The target is a lipocalin-like domain-containing protein from Daejeonella, possibly a single domain of it.

Target sequence: MKSIIITLFISLTGTLSTFAQCEENAMLNTSKTNLADPSGEPIGVKDERTVLRFSKTAIMLNIDGVDRGELKIVSQSCNWTVPYKEGKSVIKAKLNDWDYTLTIEGKEGRVNLHVVKNESDDSILSMTVDKFEKMN

Starting minibinder: QKKKKKKDDDEEELINALFELLHYMFLLLQSLIQKLRSSGSDGSDEEEERAKALMKLYDRAFSAFLRYYRERRRRR

Backbone model:
Amino acid sequence: MKSIIITLFISLTGTLSTFAQCEENAMLNTSKTNLADPSGEPIGVKDERTVLRFSKTAIMLNIDGVDRGELKIVSQSCNWTVPYKEGKSVIKAKLNDWDYTLTIEGKEGRVNLHVVKNESDDSILSMTVDKFEKMN
Amino acid sequence: QKKKKKKDDDEEELINALFELLHYMFLLLQSLIQKLRSSGSDGSDEEEERAKALMKLYDRAFSAFLRYYRERRRRR
């Protein structure tokens, strides 16, 4: 009886938390865009203000105050033990005909964003997140 | 020894400049595609083909840049 109740509660709570975090409108800001190889060795750095605005179905990309496109979300999974601070989201999205995988990870008081094209690219866009929060 | 270090610094500046150039190409391409698609869905077949061609060109240029960068790093 106790184990059945705990299992159901954990499953239901985990499901609700995952959907709520992924389905919430949110904003993510960065101030540097780093290109690195898969080993993490830096290739290039650009100072620019990037804003990603998340919705249920899309990510709006704004760079230095200019809207640069809309990524259409194909699938996503989220598991955040502390919303917007500790956990991980993995989002598969399309910008035009390019496929991207965005990974947001909060760990040890830091949030990082990694962006990889799904087709055979050996590079990772890596960004330390300045702000990641719920939007209304 | 000094010439070797200056050559390495010059190559790092070149690599960063090429990355910045490719980044500007990405931004311009996205702006162009947004304009093409905001003008309506009816007349966009030729525009969509041109956008896809430009995207392919960008992908080829970026892949060549990464290949150059990896070859440069292995010699170092």
């Amino acid at each position: 009886m106790k184990s059945i109740i705990i299992t159901l509660f954990i499953s239901l709570t985990g499901t609700l938390s995952t959907f709520a975090q992924c389905e919430e409108n949110a904003m993510l800001n960065t101030s540097k865009t780093n290109l690195a190889d898969p080993s993490g060795e830096p290739i290039g750095v650009k100072d620019e203000r990037t804003v990603l605005r998340f919705s249920k179905t899309a990510i709006m990309l704004n760079i230095d105050g200019v809207d640069r496109g809309e990524l259409k979300i194909v699938s996503q999974s989220c598991n955040w033990t502390v919303p917007y601070k500790e956990g991980k989201s993995v989002i598969k999205a399309k910008l035009n005909d390019w496929d991207y995988t965005l990974t947001i990870e909060g760990k040890e008081g830091r949030v990082n964003l990694h962006v990889v094209k799904n087709e055979s690219d050996d590079s990772i866009l890596s960004m330390t997140v300045d702000k990641f929060e719920k939007m209304n | 020894q000094k010439k070797k270090k200056k050559k390495d610094d010059d190559e790092e500046e070149l690599i960063n400049a090429l990355f910045e150039l490719l980044h500007y190409m990405f931004l311009l391409l996205q702006s162009l595609i947004q304009k093409l698609r905001s003008s309506g869905s009816d007349g966009s077949d030729e525009e969509e083909e041109r956008a896809k061609a430009l995207m392919k060109l960008y992908d080829r240029a970026f892949s060549a840049f990464l290949r150059y960068y990896r070859e440069r790093r292995r010699r170092r």

All structures and binding effects described here come from computation, not from measurement.

Candidate Q30G was predicted to be unfavorable for binding. Q30, in the binder's first helix, had rested against target L95 and hydrogen-bonded to N96. With glycine, no reliable complex was obtained. Glycine leaves nothing to cover the leucine and tends to loosen helices, so either effect may have contributed.

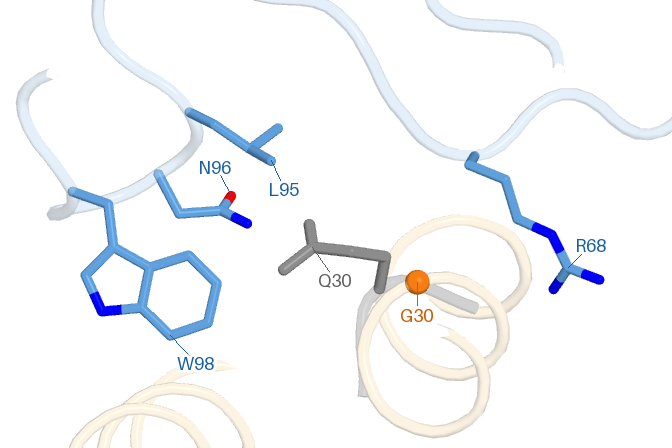
Q30G beside target R68, L95, N96 and W98, with the old side chain gray, the new one orange and target residues blue. Dashes in these pictures mark polar contacts in a single prediction; the description keeps to bonds found in a majority of the models.

With L29Y in place, the target was predicted to be engaged less well than by the working design. Binder L29 had lain against target W98, and the tyrosine variant could not be placed with confidence. A larger, stiffer ring may fit poorly beside that tryptophan.

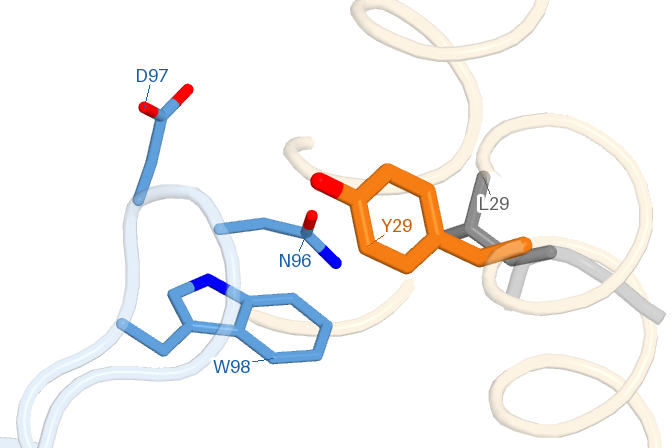
L29Y with target N96, D97 and W98.

The L21E variant's predicted affinity sank below that of the working design. L21, in helix 1, had no consistent contact with the target, so the interface did not explain why the variant's binding mode became uncertain. A charge here might disturb the binder's own fold.

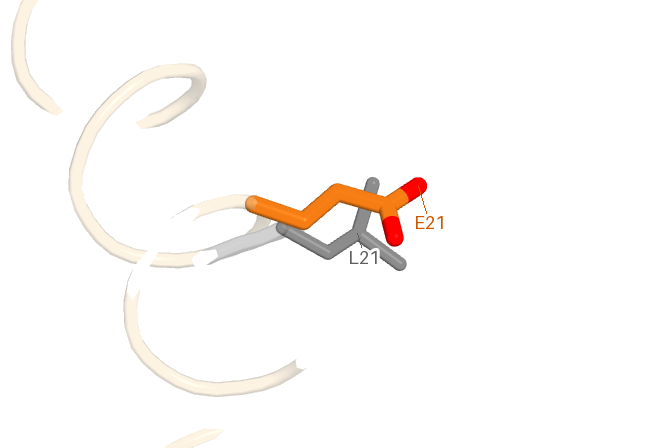
L21E, with no target residue near enough to be drawn.

Candidate F19K came out as strongly unfavorable for predicted binding. The binder's phenylalanine had covered target L35 and G44, and the lysine version yielded no dependable complex. A leucine next to a glycine offers a flat, nonpolar surface, which plausibly suits a ring much better than a flexible, charged chain.

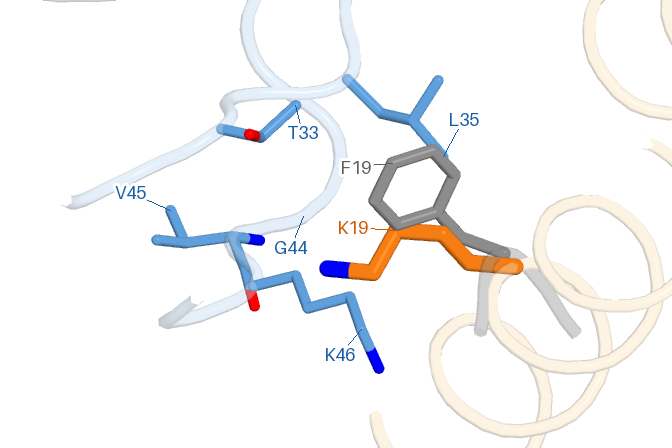
F19K with target T33, L35, G44, V45 and K46.

With L27R, modelled binding was weaker than for the working design. Binder L27 had leaned on target R68 and formed a backbone hydrogen bond to it. The variant's placement was uncertain. Arginine probably gave up a useful nonpolar contact while bringing one positive charge close to another.

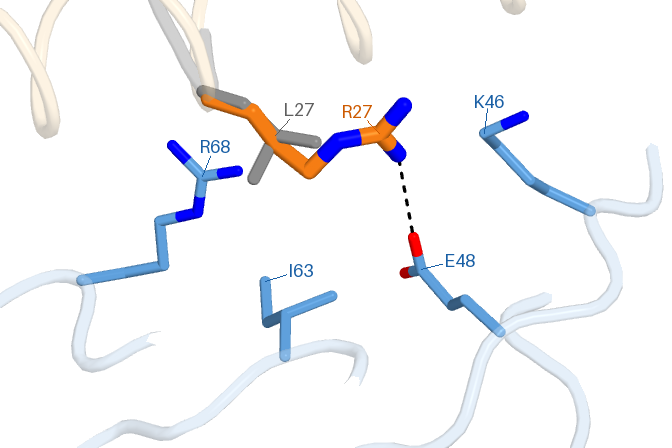
L27R with target K46, E48, I63 and R68.

The H23L variant's computed affinity fell short of the working design's. Binder H23 had touched target K46 and E48 and hydrogen-bonded to the glutamate. Leucine cannot make that bond and seems a poor match for this charged patch, although no trustworthy complex emerged to confirm the reason.

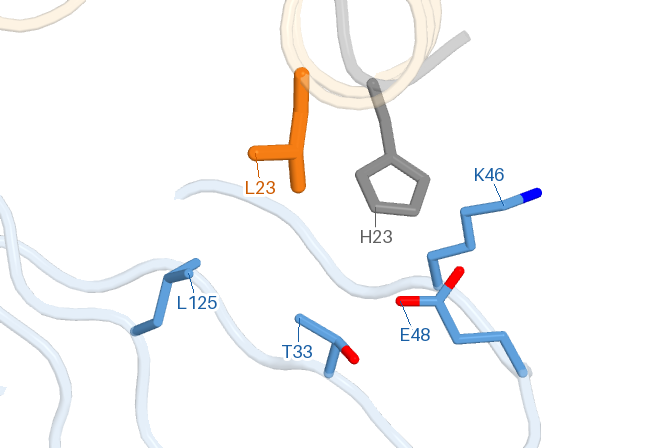
H23L laid onto the earlier design's pose, with target T33, K46, E48 and L125.

For candidate D59V, the predicted effect on binding was highly unfavorable. D59, in the binder's second helix, had formed a salt bridge with target K117. Valine removed the charge, and the binder no longer had a well-defined position on the target, suggesting that this pairing helped anchor it.

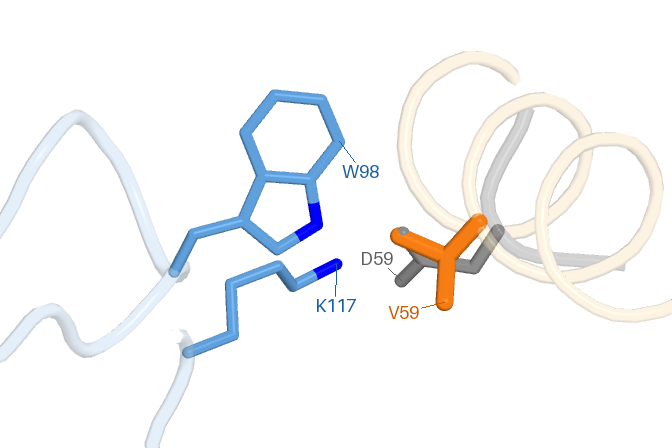
D59V laid onto the earlier design's pose, with target W98 and K117.

With I15V in place, the target was predicted to be engaged far better than by the working design. Both isoleucine and valine at this helix 1 position sat against target I43, and binder L66 gained a contact with target D122. The shorter side chain may have let the helices settle more closely, but the contacts alone did not account for so large a change. I15V was carried forward into the working design.

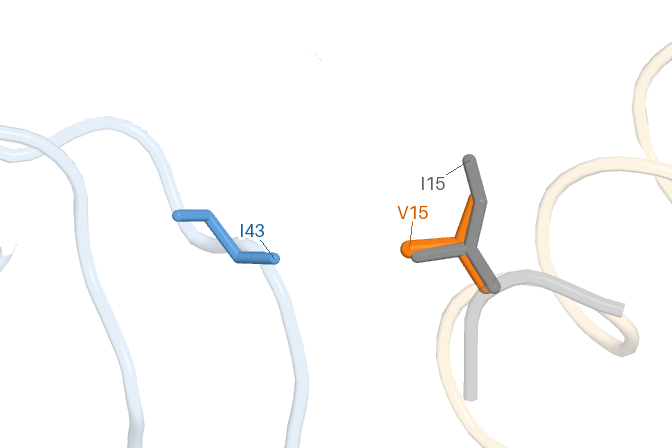
I15V with target I43.

The L27G variant's predicted affinity dropped far below that of the new working design, in which binder L27 lay against both target I63 and R68. Glycine kept the backbone hydrogen bond to R68 but lost the side-chain packing. Binder D59 also lost its packing against target W98, as did binder R73 against target E41. Together with L27R, this suggested that the position needs nonpolar bulk.

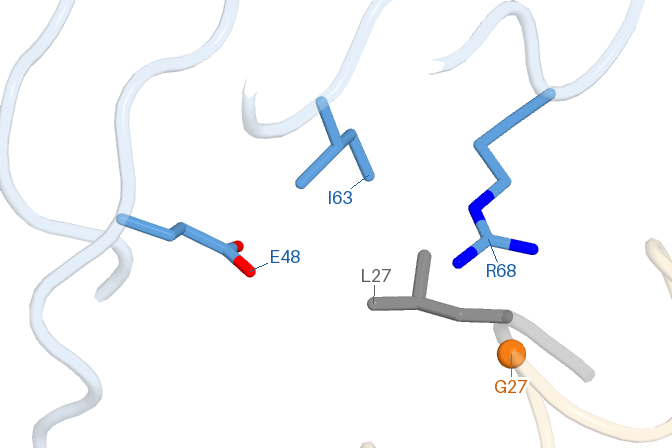
L27G with target E48, I63 and R68.

Candidate I33S was computed to be very unfavorable for binding. Binder I33, further along helix 1, had rested on the target loop residue N96, and with serine no credible complex was found. The small polar side chain probably covered too little of this edge of the site.

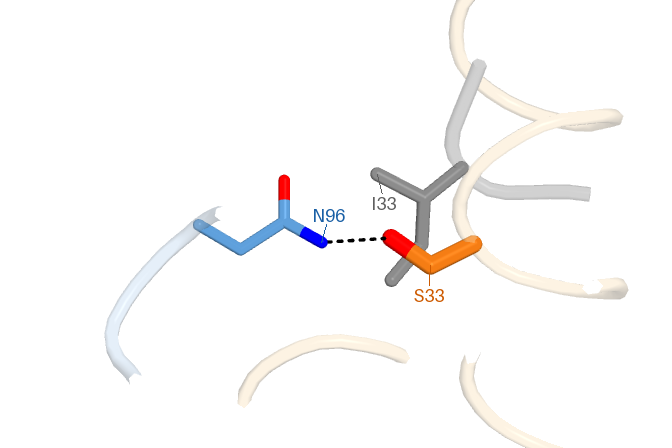
I33S with target N96.

With M55F, the modelled hold on the target was poorer than the working design's. The helix 2 methionine had reached across target N96, D97 and W98, whereas phenylalanine touched only W98. Binder Q30 gained a hydrogen bond to the backbone of target R68, and binder Q34 met target G69. However, binder V15 left target I43, and target W98 lost its contact with binder L29 and its hydrogen bond with binder D59. The rigid ring seemed to shift the binder where flexible methionine had followed the surface.

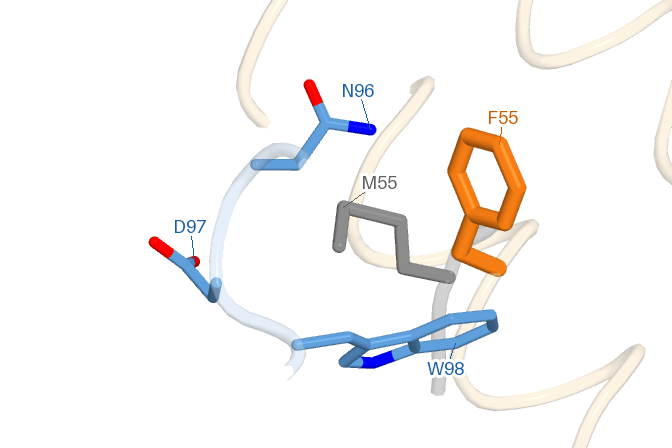
M55F with target N96, D97 and W98.

The D59G variant's expected affinity lay far below the working design's. In that design, binder D59 both touched and hydrogen-bonded to target W98, besides pairing with K117. Glycine, like valine before it, left the binding mode unresolved. The two results pointed to the loss of the carboxylate as a shared cause.

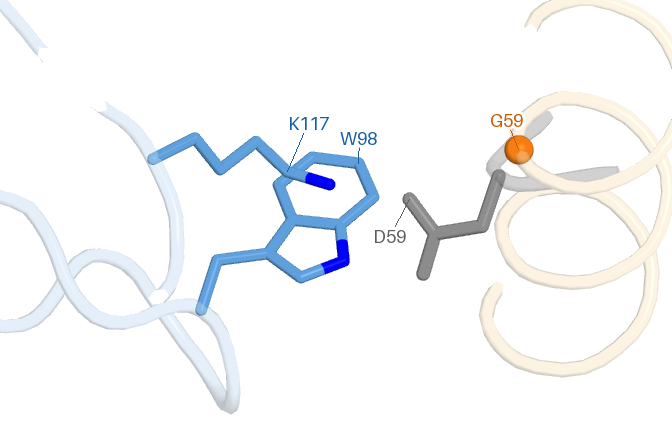
D59G laid onto the earlier design's pose, with target W98 and K117.

Candidate Y69L had an unfavorable predicted effect on binding. The helix 2 tyrosine had lain on target I43 and hydrogen-bonded to the backbone of P42, and leucine kept only the I43 contact. Binder F19, F26 and Q34 picked up target L125, L61 and R68, respectively, while binder F62, F65 and R73 lost target L35, I43 and E41. Tyrosine's reach and hydroxyl may have held this end of the helix in place.

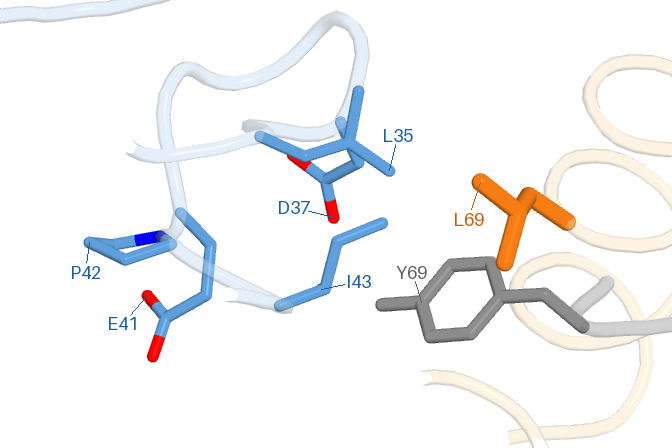
Y69L with target L35, D37, E41, P42 and I43.

With Q30V in place, the target was predicted to be bound better than by the working design. Valine gave up glutamine's hydrogen bond to target N96, kept the L95 contact and added one with R68. Binder I33 now reached target L95, and binder Q34 met target G69 and hydrogen-bonded to the backbone of E70. Lost were the contacts of binder F26 with target L95 and binder M55 with target D97, along with binder L27's backbone bond to target R68. Read alongside Q30G, this implied that filling the space beside L95 mattered more than the bond to N96. Q30V joined I15V in the working design.

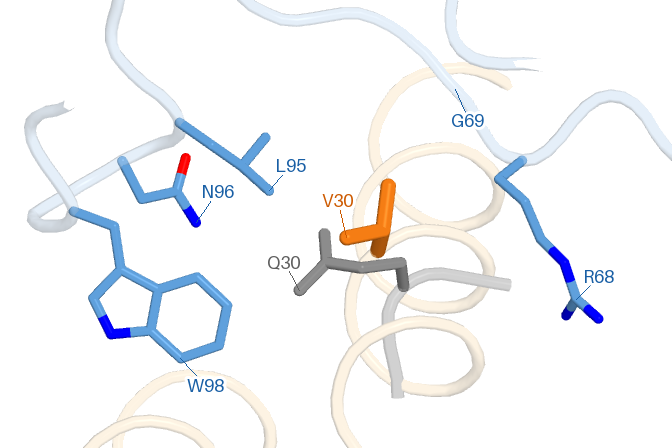
Q30V with target R68, G69, L95, N96 and W98.

The L28D variant's predicted affinity stayed about level with the working design's. Binder L28 had only grazed target R68, whereas aspartate formed a salt bridge with it. Binder Y24 gained packing and a hydrogen bond with target K46, and binder L27 recovered its backbone bond to target R68. The cost of stripping water from the charges, or aspartate's poor fit in helices, may have offset these gains. The mutation was not kept.

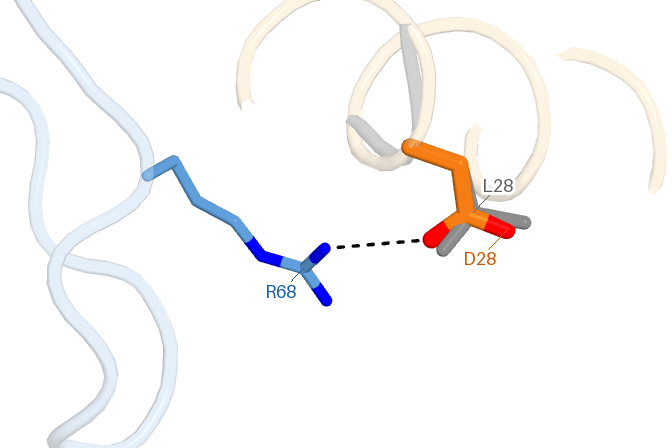
L28D with target R68.

Candidate L66Y was predicted to be strongly unfavorable for binding. The helix 2 leucine had sat against target D122 and S123. Tyrosine kept both, reached target I43 and hydrogen-bonded to the backbone of D122, while binder R73 switched its salt bridge from target D37 to E41. The contacts did not explain the large drop, though the ring may have crowded the target's loops.

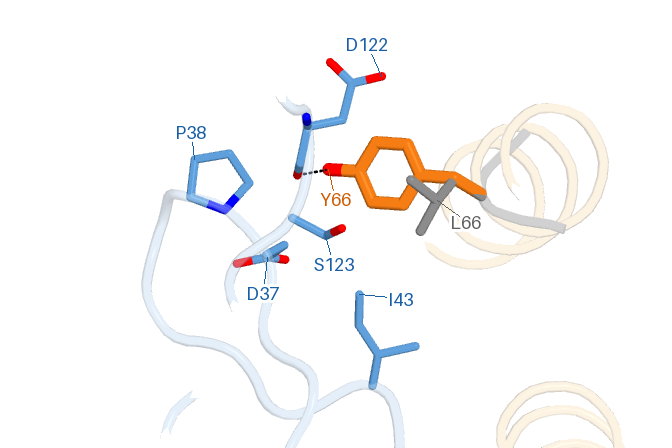
L66Y with target D37, P38, I43, D122 and S123.

The best design overall carried I15V and Q30V. It was predicted to bind far better than the starting minibinder, and its interface was modelled with confidence.

Final sequence: QKKKKKKDDDEEELVNALFELLHYMFLLLVSLIQKLRSSGSDGSDEEEERAKALMKLYDRAFSAFLRYYRERRRRR

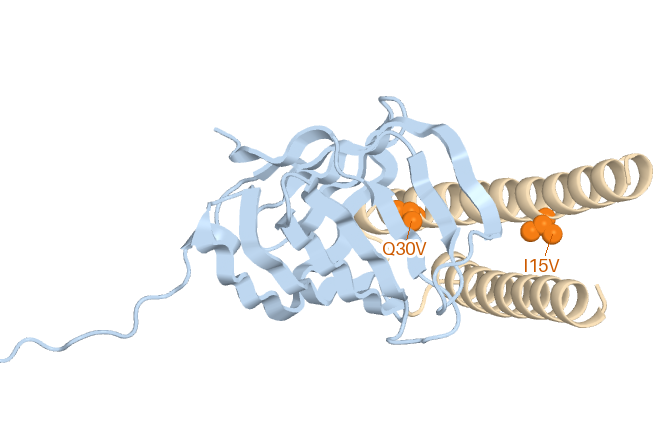
The whole final complex, with the target pale blue, the binder pale orange and the side chains that differ from the start as orange spheres.

Against this target, the predictions favored closely fitted nonpolar side chains on helix 1: valine at binder position 15 against target I43, phenylalanine at 19 over L35 and G44, leucine at 27 against I63 and R68, and valine at 30 and isoleucine at 33 around L95. Target W98 was surrounded by binder F26, L29, M55, Y58 and D59, with leucine preferred to tyrosine at 29 and methionine to phenylalanine at 55. Polar groups were favored where they had specific partners: binder H23 with target E48, binder D59 with target K117 and W98, and binder Y69, which in the final model lay on target I43 and hydrogen-bonded to D37.

The predictions argued against glycine at binder positions 27, 30 and 59, serine at 33, positive charge at 19 or 27, and larger rings at 29, 55 or 66. They also favored keeping L21, although it lay outside the interface. An added salt bridge or hydrogen bond, as at 28 and 66, was not enough by itself to improve predicted binding.